Designing a minibinder against a staphylococcal PTS EIIA domain

Our target is the PTS EIIA type-1 domain of the PTS system glucoside-specific EIICBA component from Staphylococcus aureus.

Here is the target sequence: DQVFAGKMMGDGVGFIPEKGEIVAPFDGTVKTIFPTKHAIGLESGSGVEVLIHIGIDTVKLNGEGFESLINVDEKVTQGQPLMKVNLAYLKAHAPSIVTPMIITN

And here is the starting minibinder: EEFKKWLKEDLKEFVEMYENGKNIKSSIFKRALAILLQILTGKEIDKSKSIEEIFKEAKEFLK

A model of the two together, with the target as the first chain:
């Protein structure tokens, strides 16, 4: 409800995770978790689909620095932790930790 | 629009991973390719397509 793609503050088109956790932006269902864990697809109860893309070029980390807290097809509630992210590792190995949230439908 | 540039890099990396034989047997990998391609093309991707079919579409898009 509160955050949509392209409605980010500052210089980026996403948000910067400060706690090392990516949380659900709304109640919904996990539709996909990328094999490299750097992105998560969610669908809200109303059918809005979003992709949360953690950091820039983080596909190249091949799953290092990410720990999934949920499974595909699992129901989640707003604010529920979805992924633990080692921010120090990402900052050392990725060009950015900016995390865009993209509406896919 | 700039987020599509970032997703395109994801697609390129996944195409390279497929070509190098990494993780090519994972249904999760197929799903990731499909969702990336769907977002980038704006076209719904048939879930029954093989990973090879989706891979070919991804390469065509990246040309």
């Amino acid at each position: 409800d509160q955050v949509f793609a392209g409605k980010m503050m500052g210089d980026g088109v996403g948000f910067i995770p400060e706690k090392g956790e990516i949380v659900a932006p709304f109640d919904g269902t996990v539709k996909t978790i990328f094999p490299t864990k750097h992105a998560i697809g969610l669908e809200s109860g109303s059918g809005v689909e979003v992709l949360i893309h953690i950091g820039i070029d983080t596909v190249k980390l091949n799953g290092e620095g990410f720990e999934s807290l949920i499974n595909v097809d699992e129901k989640v509630t707003q604010g529920q932790p979805l992924m633990k992210v080692n921010l120090a590792y990402l900052k050392a190995h990725a060009p950015s930790i900016v995390t865009p949230m993209i509406i896919t439908n | 629009e700039e987020f599509k540039k970032w997703l395109k890099e994801d697609l390129k990396e996944f195409v390279e991973m497929y070509e190098n034989g990494k993780n090519i047997k994972s249904s999760i990998f197929k799903r990731a390719l499909a969702i990336l391609l769907q977002i980038l093309t704006g076209k719904e991707i048939d879930k029954s397509k093989s990973i090879e079919e989706i891979f070919k579409e991804a390469k065509e898009f990246l040309k």

Every structure and every change in binding we discuss is a computer prediction, with nothing measured at the bench.

Engineered into the starting design, F3I+D10N greatly loosens predicted binding. Both positions lie on the binder's first helix, where Phe3 rests against target Ile102 and Asp10 hydrogen-bonds to target His38 and His53. The variant cannot be placed on the target with confidence. Losing the negative charge beside those histidines may matter, but so may losing the aromatic ring. The starting design remains our incumbent, the design to beat.

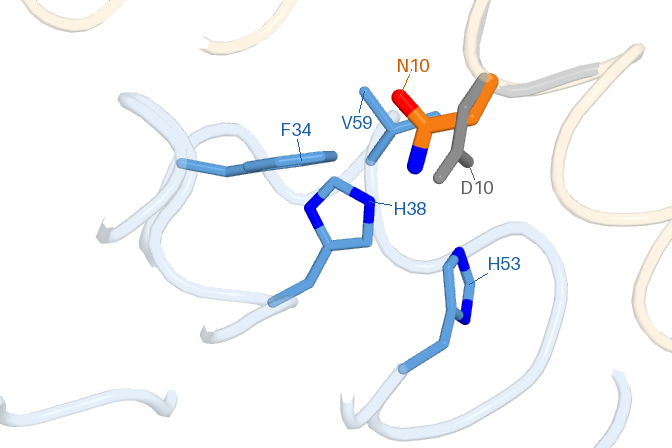
D10N is overlaid on the earlier pose, with the old side chain gray, the new one orange, and target Phe34, His38, His53 and Val59 blue. Throughout, dashed lines are the polar contacts of just the one model drawn; only those that persist from model to model count as bonds in the text.

Introduced into this binder, F14K is a large setback for predicted binding. Phe14, also on the first helix, nestles among target Phe34, Pro35, Thr36 and Val59. With lysine there, no reliable pose emerges. That patch is mostly nonpolar, so it probably offers little compensation for burying a charge. We keep phenylalanine.

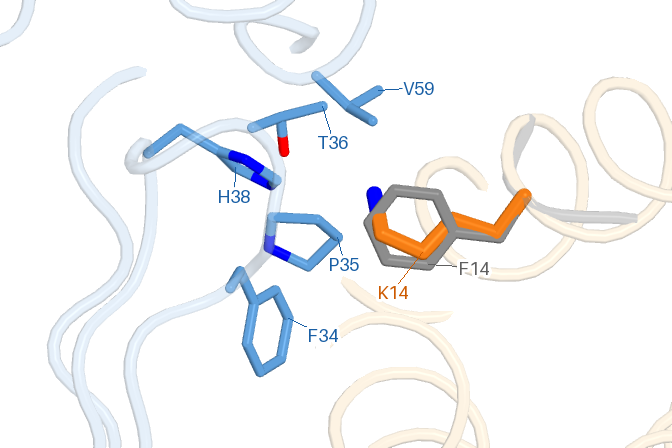
F14K is overlaid on the earlier pose beside target Phe34, Pro35, Thr36 and Val59.

Here we examine F14W, and predicted binding is diminished. Tryptophan keeps the aromatic character that phenylalanine brings to the target's Phe34 patch, yet the pose is again uncertain. We can infer that size and shape matter too, and that the double ring may be too bulky. The incumbent stays.

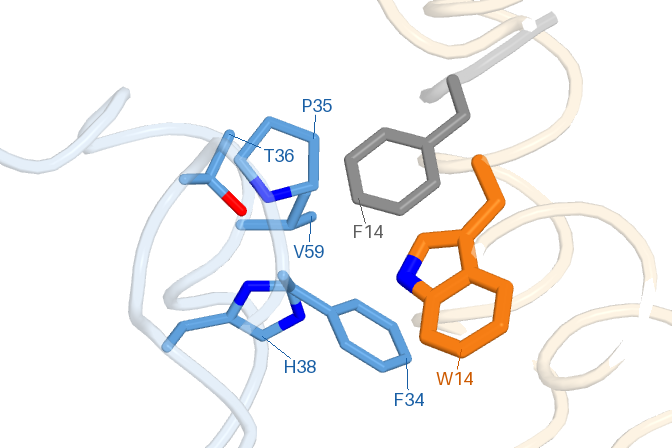
F14W is shown with target Phe34, Pro35, Thr36, His38 and Val59.

The E1L+F3Y substitutions enhance predicted affinity. At the binder's tip, neither Glu1 nor Leu1 makes a lasting contact with the target. Tyr3 lies against target Ile102 as phenylalanine does, while adding a hydroxyl group. Elsewhere, binder Asp10 sits less snugly against target His53, and binder Arg31 leaves target Thr32. These contacts do not explain the gain, but both substitutions enter the incumbent.

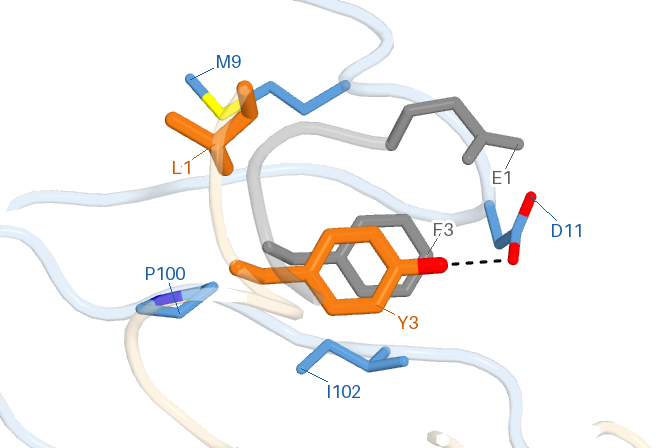
E1L+F3Y is shown with target Met9, Asp11, Pro100 and Ile102.

Upon D10W+I39L, the complex is predicted to form less readily. The binder adopts a different pose. Its Trp10 lies against target Leu51, His53, Pro100 and Ile102, without the aspartate's hydrogen bonds, while position 39 on its second helix trades target Thr104 for Ile102. The new hydrophobic contacts seem a poor exchange for a polar anchor, although either substitution could contribute. We keep neither.

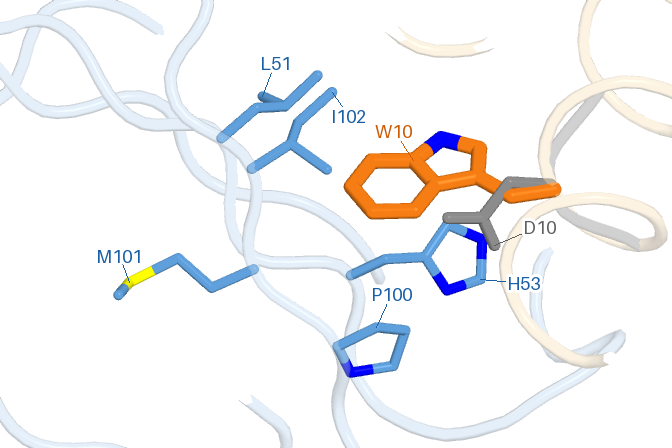
D10W appears near target Leu51, His53, Pro100 and Ile102, with the old binder overlaid on the new pose.

Should we make I28D+Q38K, recognition of the target is expected to improve. Both sit on the binder's second helix. Gln38 hydrogen-bonds to the backbone of target Thr104, whereas Lys38 forms a salt bridge with target Glu49. Ile28 leans on target Pro35, whereas Asp28 only grazes that area. Binder Arg31 regains target Thr32 but loses a salt bridge to target Asp73, and binder Leu7 leaves target Ile102. The new charge pair is a plausible source of the gain, though it is not tested alone. Both substitutions carry forward.

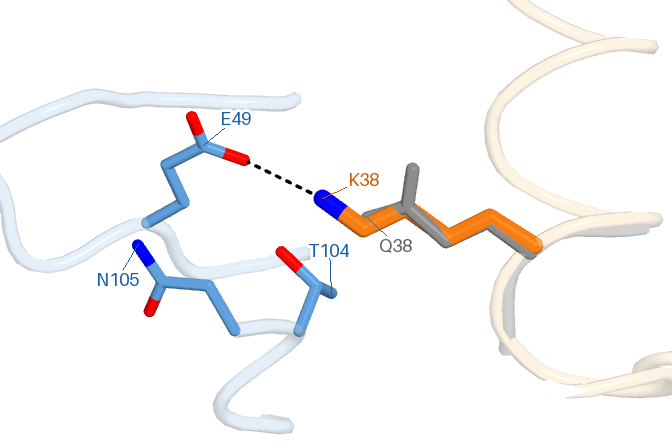
Q38K is shown with target Glu49, Thr104 and Asn105.

Engineered into the incumbent, F29M tightens predicted binding. This second-helix position touches target Pro35 both before and after, so the contacts alone offer no explanation. Perhaps the flexible methionine fits around the proline more comfortably than a rigid phenyl ring does. Because this is a single substitution, we can credit Met29, and we keep it.

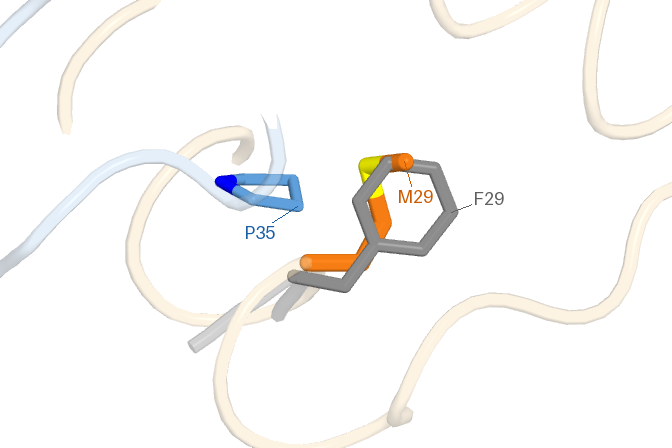
F29M is shown beside target Pro35.

Introduced into this binder, F14L+R31G is a neutral change for predicted binding. Leu14 holds on to target Phe34 and Val59 but gives up Pro35 and Thr36. On the second helix, Arg31 reaches target Thr32 and Val72, whereas glycine only brushes Thr32. Meanwhile, binder Glu13 gains contact with target Lys60. A compact hydrophobic residue apparently can serve at position 14, at least in this pairing. With no advantage, the incumbent stands.

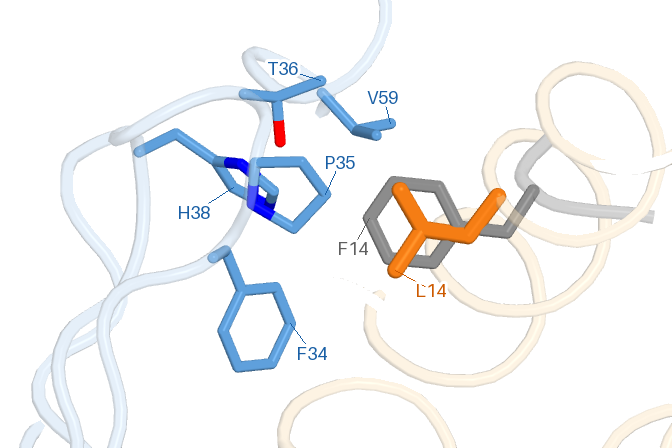
F14L is shown with target Phe34, Pro35, Thr36 and Val59.

Here we examine D10E, and modelled binding is sharply diminished. Glu10 has the same charge as aspartate, still hydrogen-bonds to target His38 and His53, and still touches target Val59. Binder Leu7 loses target His53, while binder Glu13 and Phe14 pick up target Lys60 and His38, respectively. Those shifts hardly account for so large a drop. My inference is that the extra methylene keeps the hydrogen bonds only at the price of poorer geometry. Asp10 stays.

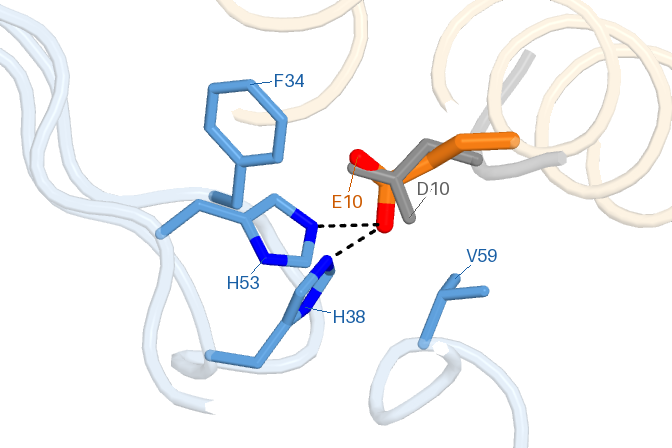
D10E is shown with target Phe34, His38, His53 and Val59.

The D10Q+F14H substitutions severely reduce predicted affinity. Glutamine puts a longer, neutral side chain where Asp10 meets the target histidines, and histidine puts a more polar ring where Phe14 meets the nonpolar patch. We have no trustworthy pose from which to read new contacts. Both sites may suffer, but we cannot divide the blame, and we discard the pair.

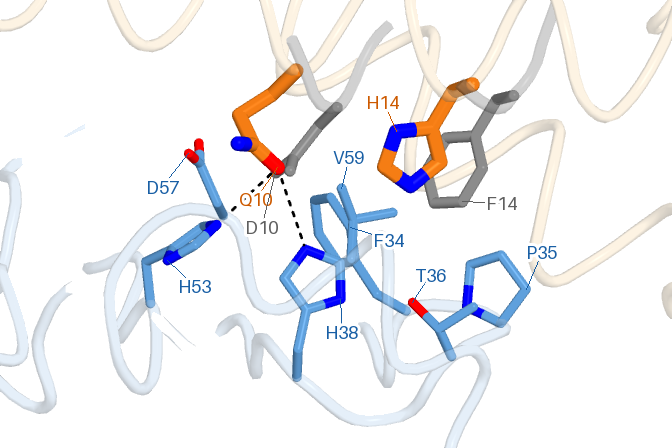
D10Q+F14H is shown with target Phe34, His38, His53, Asp57 and Val59.

Upon E13W, the complex is predicted to form more readily. Glu13, on the binder's first helix, touches only target Val59. Tryptophan keeps that contact and spreads onto target Thr36, Lys60 and Asn62. The broad ring probably helps by covering surface that glutamate leaves open, including the hydrocarbon portions of polar side chains. Trp13 joins the incumbent.

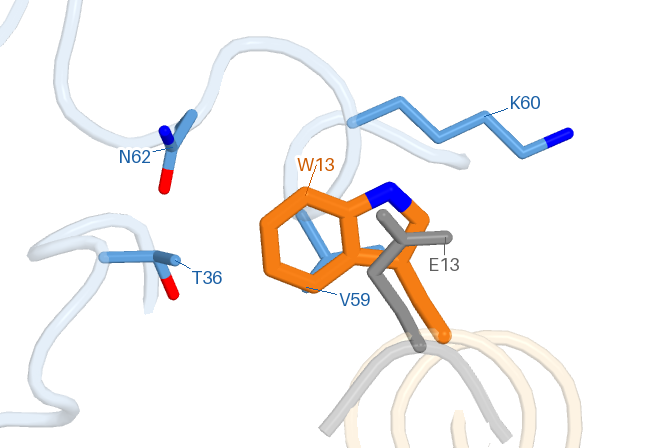
E13W is shown with target Thr36, Val59, Lys60 and Asn62.

Should we make Y3R+F14M, recognition is expected to deteriorate badly. In the incumbent, Tyr3 touches target Ile102 and hydrogen-bonds to target Asp11; arginine keeps only the Ile102 contact. Met14 retains target Pro35 and Thr36 but loses Phe34 and Val59, the very partners leucine keeps in the neutral variant. That suggests those partners matter most, although Arg3 may share the blame. Gains elsewhere, including a hydrogen bond from binder Trp13 to target Asn62, do not rescue the variant, and we set it aside.

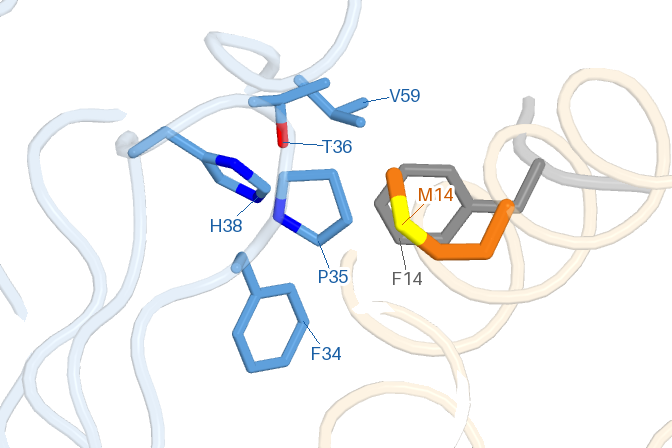
F14M is shown with target Phe34, Pro35, Thr36 and Val59.

Engineered into the incumbent, F14W+M29K greatly loosens computed binding. Trp14 reaches target Pro35, Thr36 and Val59 but misses Phe34, and binder Ile35 also slips from target Phe34 to Thr32. Lys29 scarcely reaches target Pro35, where methionine rests. Tryptophan at 14 is already unfavorable alone in the starting design, and a charge at 29 may further weaken this hydrophobic cluster. Neither carries forward.

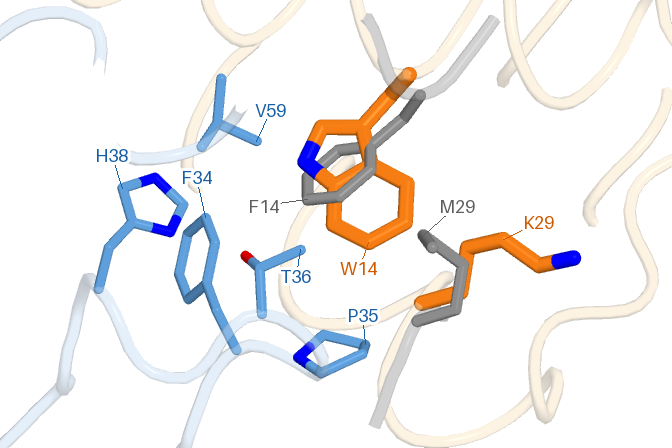
F14W+M29K is shown with target Phe34, Pro35, Thr36 and Val59.

Introduced into this binder, W6I+I24Y is an improvement for predicted binding. On the first helix, Trp6 touches target Ile56 and Pro100, while the smaller Ile6 touches Ile56 and His53. In the binder's loop, Ile24 has no consistent partner, but Tyr24 settles against target Pro35 and Thr36 and hydrogen-bonds to Asn62. Bringing the loop into the interface is a likely benefit, though we cannot separate it from the change at position 6. This variant becomes the incumbent.

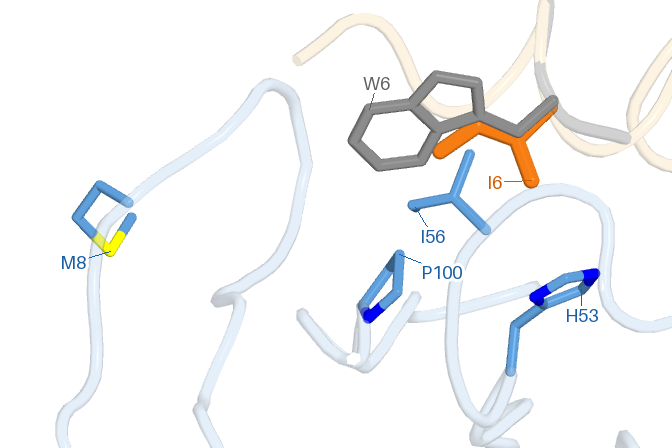
W6I is shown with target Met8, His53, Ile56 and Pro100.

Here we examine Y3M, and predicted binding is essentially unaffected. Met3 preserves the tyrosine's contact with target Ile102 and adds Pro100, while binder Leu7 loses Ile102. These changes may offset each other, and a ring seems dispensable at position 3 in this setting. We retain tyrosine.

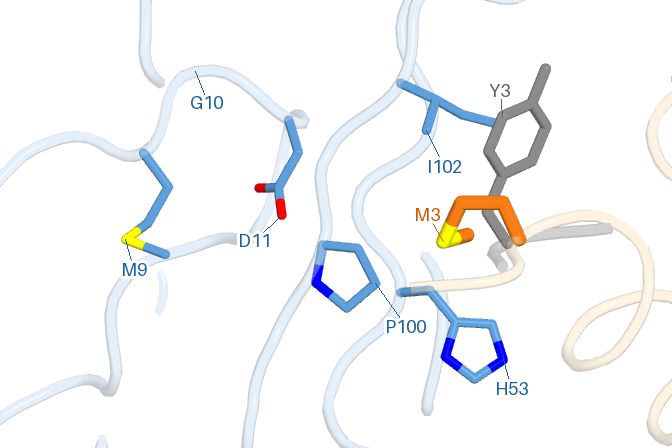
Y3M is shown with target Asp11, His53, Pro100 and Ile102.

The L36I substitution is about neutral with respect to predicted affinity. Either isomer on the second helix lies against target Phe34, which suggests some tolerance for different branching. Binder Leu7 loses contact with target His53 and Ile102 at no evident net cost. Leu36 stays.

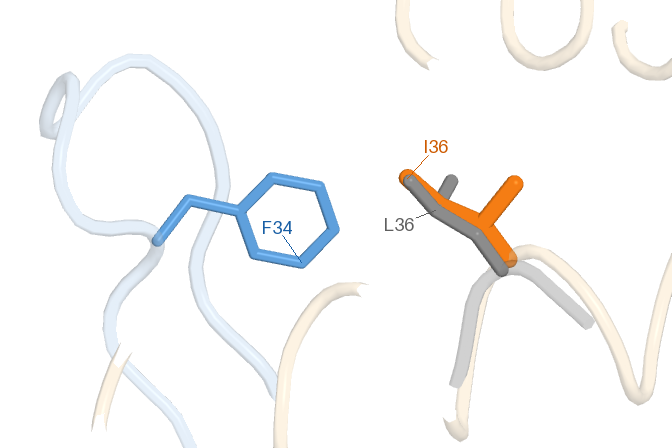
L36I is shown beside target Phe34.

Our best design overall therefore carries E1L+F3Y+W6I+E13W+I24Y+I28D+F29M+Q38K. Its predicted binding is far better than that of the starting design, and its interface is modelled with confidence.

Here is its sequence: LEYKKILKEDLKWFVEMYENGKNYKSSDMKRALAILLKILTGKEIDKSKSIEEIFKEAKEFLK

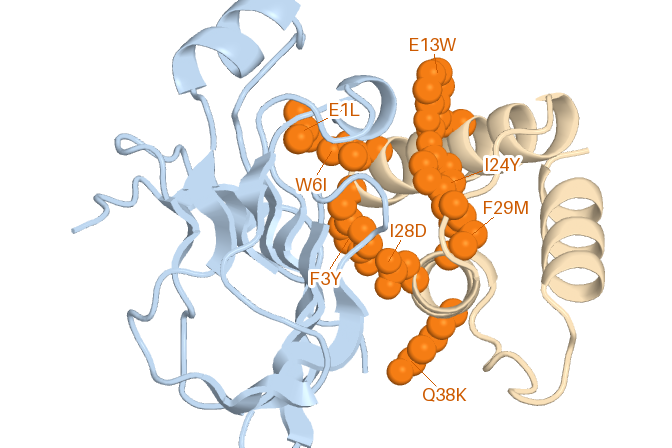
The whole final complex shows the target in pale blue and the binder in pale orange, with side chains that differ from the start as orange spheres.

So what does this target want from a binder? At the center, the predictions favor a short acidic side chain, Asp10, hydrogen-bonded to target His38 and His53. Beside it they favor Phe14, covering target Phe34, Pro35, Thr36 and Val59, with leucine tolerated in one pairing. Nonpolar binder residues surround these anchors: Ile6 meets target Ile56, Leu7 and Ile35 meet target Leu51, Ala32 and Leu36 meet target Phe34, and Ile39 meets target Thr104.

Around that center, the clearest predicted gains come from a broad aromatic at binder position 13, against target Val59 and Lys60, and a flexible hydrophobic residue at 29, against target Pro35. Paired substitutions also support a lysine at 38 facing target Glu49 and a loop tyrosine at 24 reaching target Asn62. There is room for choice at binder position 3, where tyrosine or methionine covers target Ile102, and at 36, which accepts leucine or isoleucine.

The predictions argue against lengthening binder Asp10, even with its charge intact, and every variant that removes that charge also fares worse, though always alongside another substitution. At binder position 14, they disfavor lysine's charge and tryptophan's bulk, and they point instead to a compact, nonpolar side chain that stays in contact with target Phe34 and Val59.